User: The target is a bacterial DUF2188 domain-containing protein: MTKYEYYVVESSFVARVGLGTTERLMPDGSWEDYPDRWEVLTSGRLLESEEQASAKARQLFELSDKRDAEDRK
The starting nanobody, numbered sequentially along the chain, is: QVQLQESGGGTVQPGGSLKLSCSAAPELIDNIDTMGWFRQAPGQEREFVAGIYAVNGNTYYADSVKGRFTISRDNAMNAVYLQMNSVKAEDTAVYYCAALLIVYVGGSPTVVTYWGQGTQVTVSS

Reply: Every structure and binding effect discussed here is predicted by computation, not measured.

User: What does the first step, Y104->R + P109->R + T113->I in the binder's CDR3, do?

Reply: The starting design has no reliable pose, so these residues have no known partners. Predicted binding is essentially unchanged. The variant also lacks a clear placement, and the starting design remains the parent sequence.

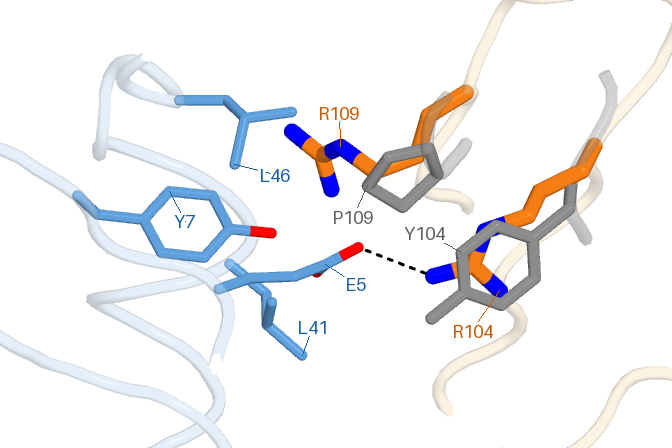
P109->R + Y104->R near target E5, Y7, L41 and L46, with old side chains gray, new ones orange and target residues blue. Here and below, any dashes link polar atoms that lie close in one sampled model; the text counts only contacts that most of the models share.

User: What about N56->E in CDR2?

Reply: N56 has no assignable contact. The edit is predicted to diminish binding and is dropped. It adds a negative charge, but without a pose the cause is unclear.

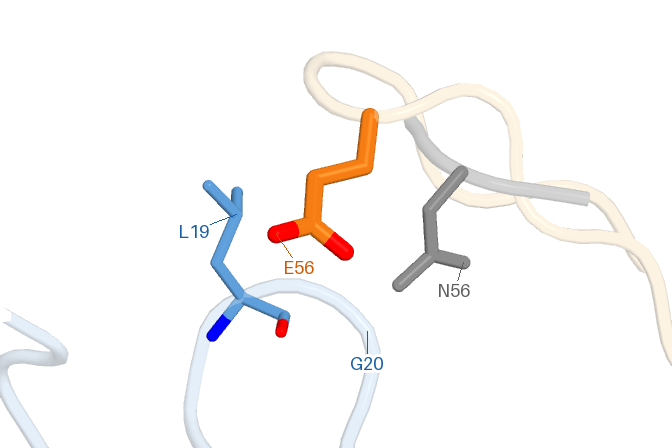
N56->E beside target L19 and G20.

User: And T34->L + A99->W + L100->P?

Reply: T34 is in CDR1 and the others in CDR3, all without known partners. Predicted binding is reduced. No pose emerges, though a bulky tryptophan beside a rigid proline might distort the base of CDR3.

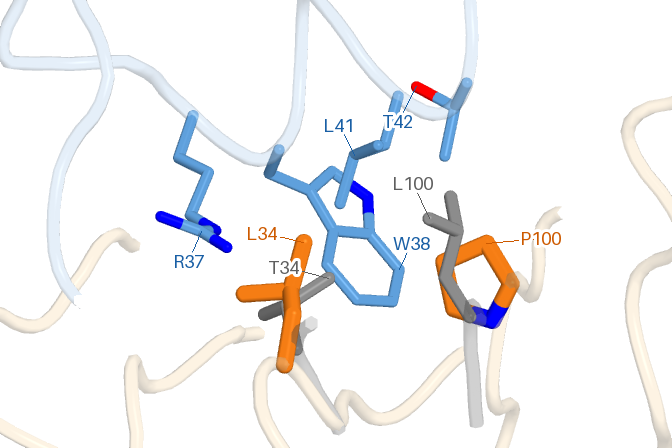
L100->P + T34->L, overlaid near target R37, W38, L41 and T42.

User: How does D33->P + L100->Y + T113->L fare?

Reply: The contacts of binder D33, in CDR1, and the two CDR3 residues are undefined. This set is predicted to diminish binding. Its placement stays uncertain, so structure offers no explanation.

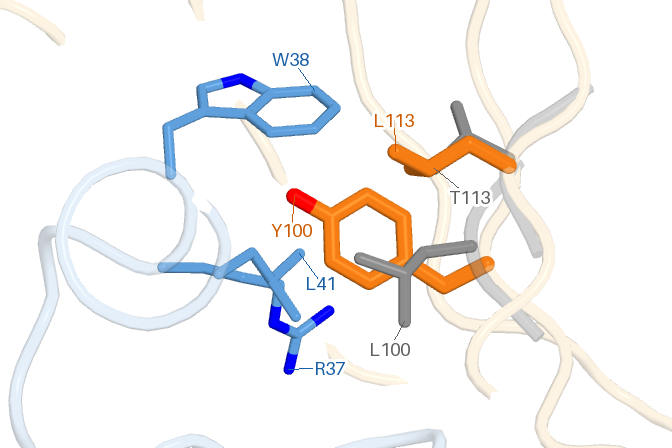
L100->Y + T113->L, overlaid near target R37, W38 and L41.

User: What if the step is D33->I + N56->Q + L100->Y?

Reply: That changes one residue in each CDR, none with an established contact. Predicted binding is reduced, still without a dependable pose. It shares two edited positions with the previous step, but neither is tested alone here.

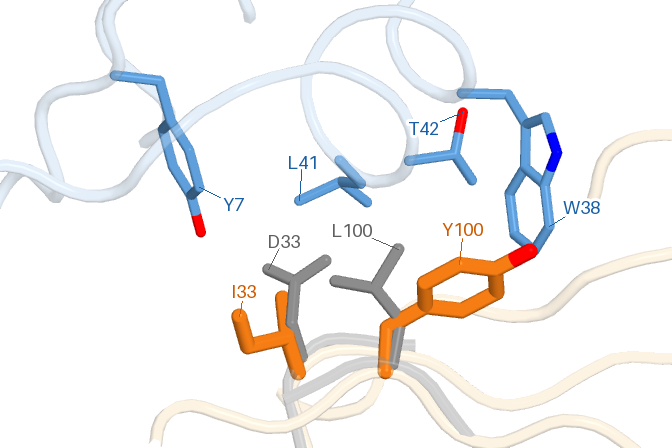
L100->Y + D33->I, overlaid near target Y7, W38, L41 and T42.

User: And D33->Y + N58->S + I102->Q?

Reply: These also span the three CDRs and have no identifiable partners. The combination is predicted to diminish binding, for reasons the uncertain pose cannot reveal. The parent sequence is still the starting design.

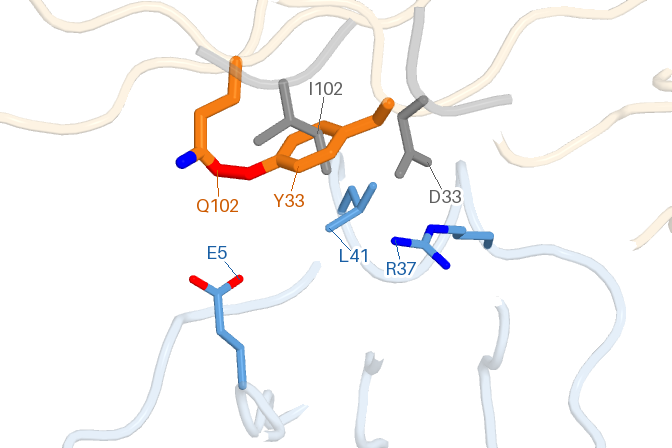
D33->Y + I102->Q near target E5, R37 and L41.

User: What does G51->T do in CDR2?

Reply: G51 has no side chain and no known contact. The edit is predicted to boost binding greatly, and it enters the parent sequence. A well-defined pose appears, with T51 resting against target W38. Threonine probably fills space beside that ring which glycine leaves empty, and it may also stiffen the backbone.

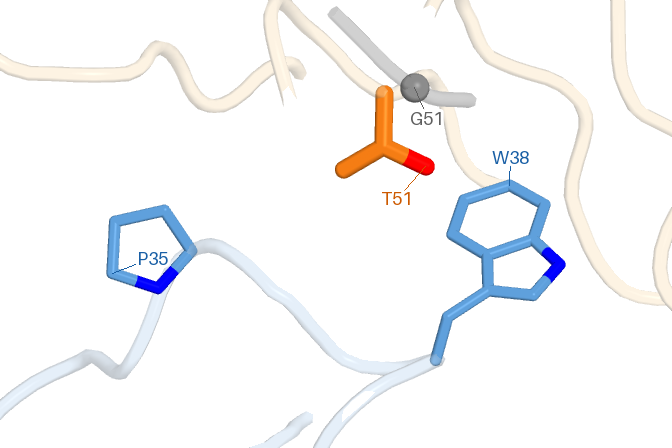
G51->T beside target P35 and W38.

User: What about Y53->F, in the same loop?

Reply: Y53 lies against target G20, T21 and R37 and hydrogen-bonds to T22. Predicted binding is sharply reduced. The pose becomes uncertain, and since phenylalanine lacks only the hydroxyl, the bond to T22 looks important. The tyrosine stays.

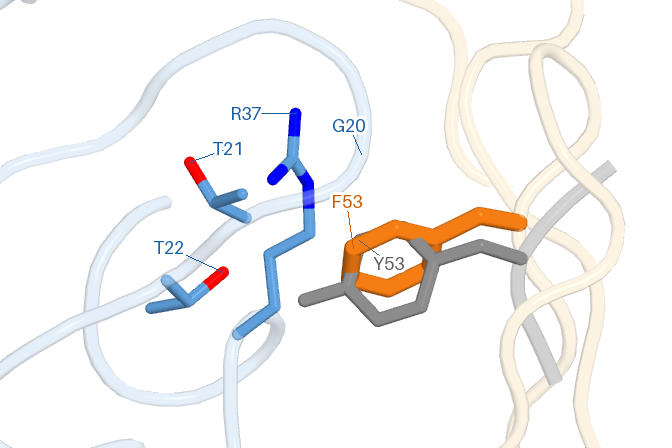
Y53->F among target G20, T21, T22 and R37.

User: How about Y60->S + L100->F + Y104->E?

Reply: Y60, in CDR2, contacts target D33 and P35. L100 sits against target W38 and L41, and Y104 grazes target E5. The step is predicted to diminish binding greatly. No reliable pose remains. Glutamate might repel E5 and phenylalanine might crowd W38, but these effects cannot be separated.

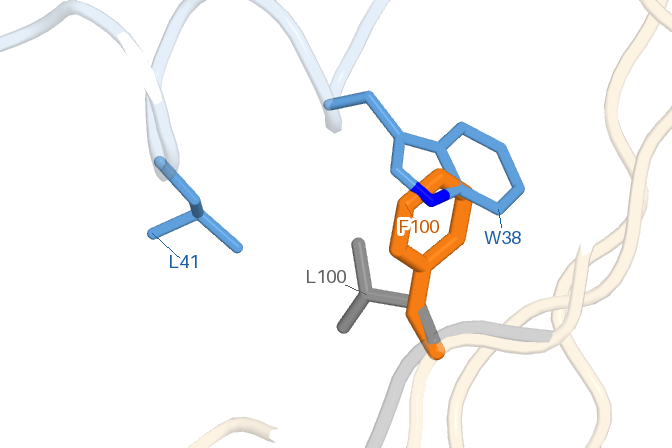
L100->F, overlaid on the parent sequence's pose beside target W38 and L41.

User: And D33->S + Y104->W + P109->D?

Reply: Binder D33 forms a salt bridge with target R37, Y104 brushes target E5, and P109 rests on target E5 and L46. Predicted binding is much reduced, and the placement is no longer clear. Plausible causes include losing the charge pair and putting an aspartate near the acidic E5.

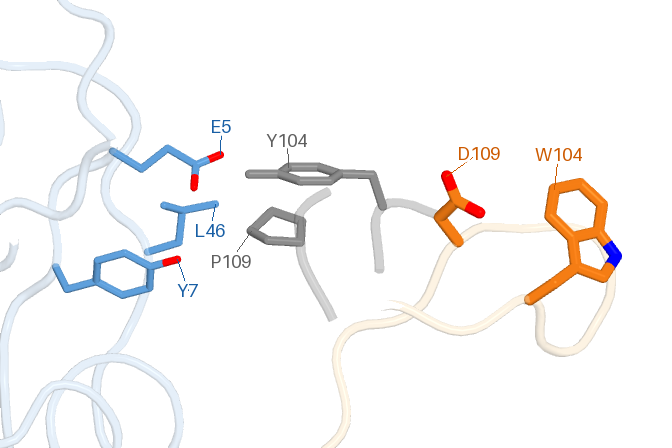
P109->D + Y104->W, overlaid on the parent sequence's pose near target E5, Y7 and L46.

User: What happens with N58->R + Y104->R + T113->V?

Reply: N58 has no lasting contact, Y104 only skims target E5, and T113 both touches and hydrogen-bonds to target W38. Predicted binding is improved, so all three edits are carried forward.

R58 forms a salt bridge with target D33 and leans on P35, R104 pairs with target E5, and V113 keeps the W38 contact without the hydrogen bond. Binder Y60 gains target D36, while framework F48 loses target P35, D36 and W38. The new charge pairs are a likely benefit, though no edit is isolated. Y104->R also appears in the neutral first step, so it may need an already settled pose.

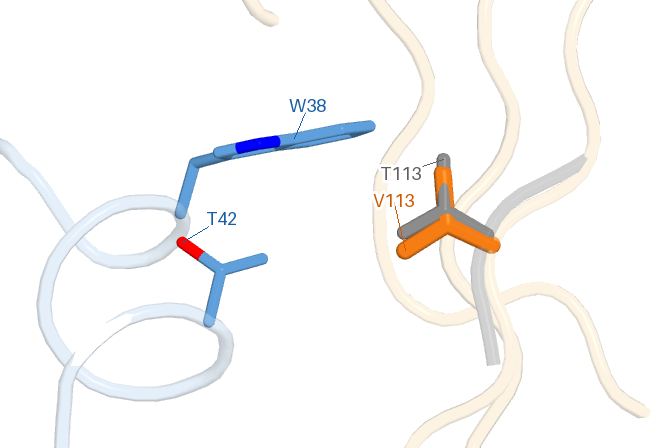
T113->V, overlaid beside target W38 and T42.

User: What about D33->G + T51->D + Y60->F?

Reply: Binder D33 pairs with target R37, T51 contacts target W38, and Y60 covers target P35 and D36. These edits are predicted to diminish binding severely. The pose is lost, perhaps because a salt bridge disappears while a charge is forced against the tryptophan.

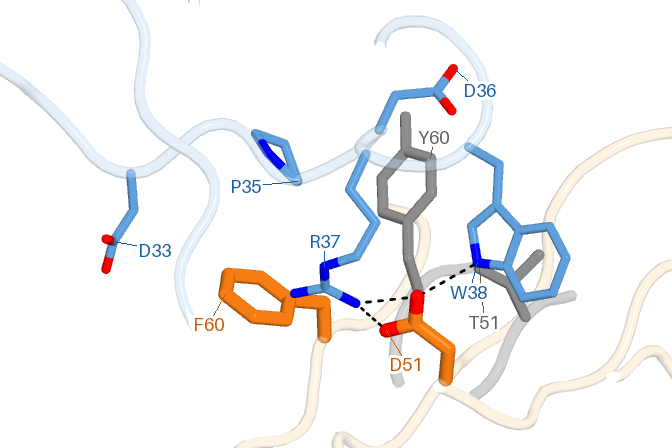
Y60->F + T51->D near target D33, P35, D36, R37 and W38.

User: And T110->Q in CDR3?

Reply: T110 makes no consistent contact with the target. Predicted binding is reduced, and the edit is discarded. Q110 makes none either, but its neighbors shift. R104 trades target E5 for E48, P109 leaves E5, and both I102 and P109 meet target Y6. Threonine may help hold the loop in a more favorable shape.

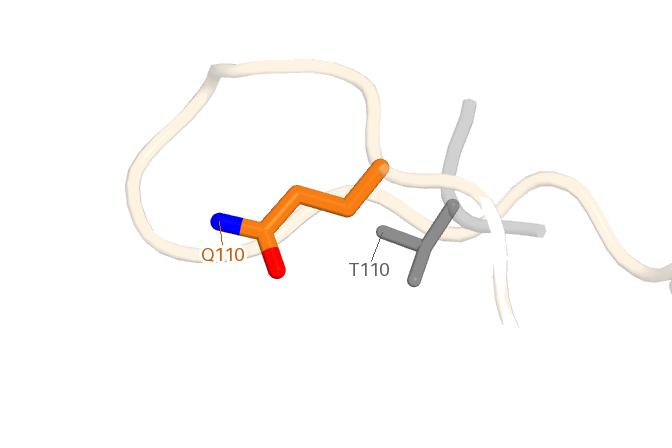
T110->Q, with no target residue close enough to be drawn.

User: How does D33->Y + A98->P + L100->F fare?

Reply: Binder D33 bridges to target R37, A98 at the base of CDR3 touches target W38, and L100 contacts W38 and L41. Predicted binding is greatly reduced. The variant has no dependable pose, possibly because it gives up the charge pair and reshapes the surface around W38 at once.

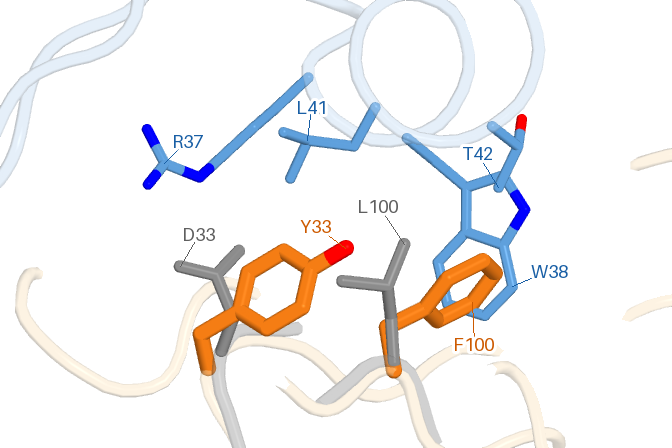
D33->Y + L100->F, overlaid on the parent sequence's pose near target R37, W38, L41 and T42.

User: What about G36->R + A99->G + V111->E?

Reply: Binder G36, in CDR1, and A99 lie at the edge of target W38, while V111 in CDR3 rests on target L41. The set is predicted to diminish binding strongly. No clear pose survives. Two charged side chains probably suit this hydrophobic patch poorly, and glycine may loosen the loop.

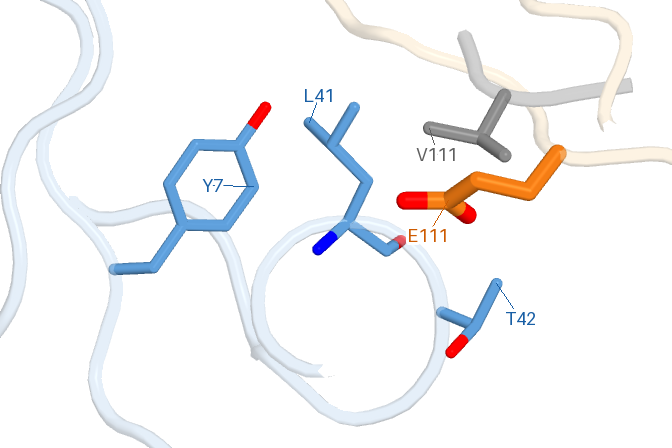
V111->E near target Y7, L41 and T42.

User: And M35->F + L100->Y + R104->Y?

Reply: Binder M35, in CDR1, grazes target W38, L100 lies against W38 and L41, and R104 pairs with target E5. Predicted binding is heavily reduced, and the placement becomes unreliable. Added bulk near W38 and the loss of arginine's charge could both contribute.

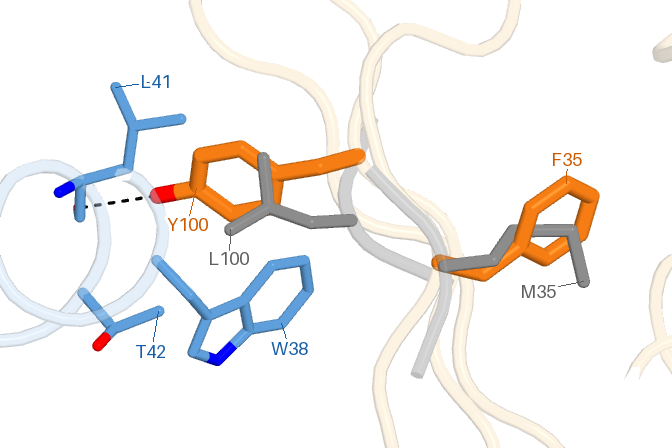
L100->Y + M35->F near target W38, L41 and T42.

User: What does Y60->G + V103->L + S108->L do?

Reply: Y60 sits on target P35 and D36, while V103 and S108 in CDR3 have no regular partners. The step is predicted to boost binding, and all three edits join the parent sequence.

G60 just brushes target P35, L103 stays clear of the target, and L108 lightly meets target L46. Binder F48 regains target P35, D36 and W38. Removing the tyrosine may make room for F48, although the leucines could contribute too. Y60->S also shrinks this residue, but its companion edits may mask any benefit.

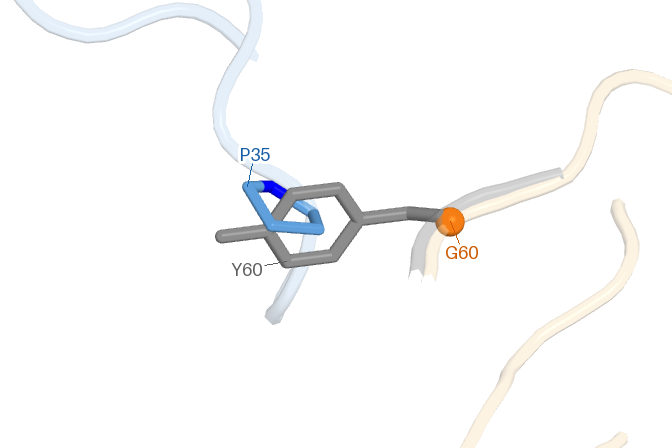
Y60->G, overlaid beside target P35.

User: What about T51->Y?

Reply: T51 now hydrogen-bonds to target W38 as well as lying against it. Predicted binding is reduced by a wide margin, so threonine stays. Y51 instead touches target P35 and hydrogen-bonds to its backbone, while F48 loses target P35, D36 and W38. Taken with the glycine and aspartate variants, this suggests a site suited to a small, uncharged side chain.

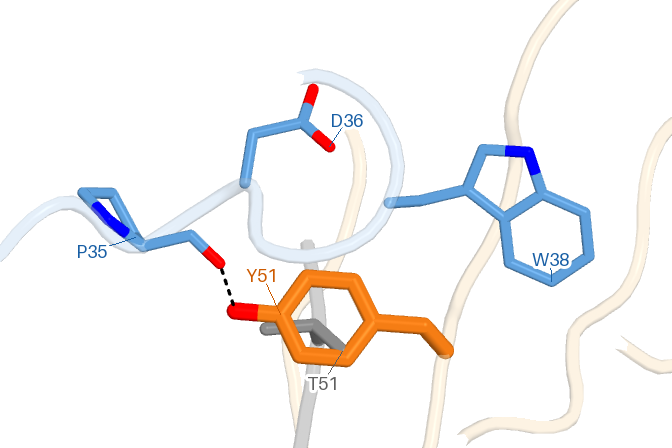
T51->Y near target P35, D36 and W38.

User: And L100->F on its own?

Reply: L100 spans target W38 and L41. The edit is predicted to diminish binding greatly and is not kept. F100 still touches W38 but exchanges L41 for T42, and binder V113 loses W38. A flat, larger ring seems to fit worse than branched leucine, consistent with the predicted loss in every step placing phenylalanine, tyrosine or proline here.

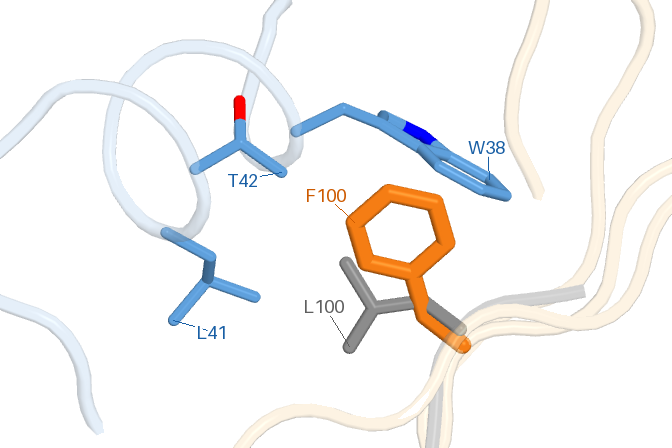
L100->F beside target W38, L41 and T42.

User: Which design comes out best overall?

Reply: It carries G51->T + N58->R + Y60->G + V103->L + Y104->R + S108->L + T113->V. Its predicted binding is greatly improved over the start, and its modelled interface is well defined.

Its sequence is: QVQLQESGGGTVQPGGSLKLSCSAAPELIDNIDTMGWFRQAPGQEREFVATIYAVNGRTGYADSVKGRFTISRDNAMNAVYLQMNSVKAEDTAVYYCAALLILRVGGLPTVVVYWGQGTQVTVSS

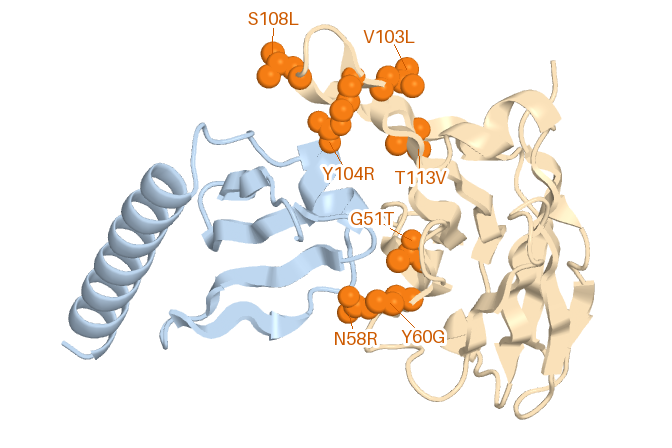
The whole complex, with the target pale blue, the binder pale orange and side chains that differ from the start as orange spheres.

User: What does this target want from a binder?

Reply: The predictions favor a snug, mostly hydrophobic cradle around target W38, built from binder T34, F38, F48, T51, A98, L100 and V113. Binder L100, I102 and V111 cover the neighboring target L41, and P109 meets target L46. Single edits give the clearest support to a small threonine at 51, leucine at 100 and tyrosine at 53, whose hydroxyl appears to anchor it to target T22.

Around that core, the predictions favor complementary charges: binder D33 with target R37, binder R58 with target D33, and binder R104 with target E5. Binder N56 and R58 also hydrogen-bond to the backbone of target G20, and R58 to target T21. Support for the charge pairs, and for glycine at binder position 60, comes only from combined edits.

The predictions argue against aromatic rings at binder positions 51 and 100, removing the Y53 hydroxyl, and replacing T110 with glutamine, even though that position does not touch the target. Less certainly, they disfavor new charges against target W38 and L41, or acidic side chains near target E5.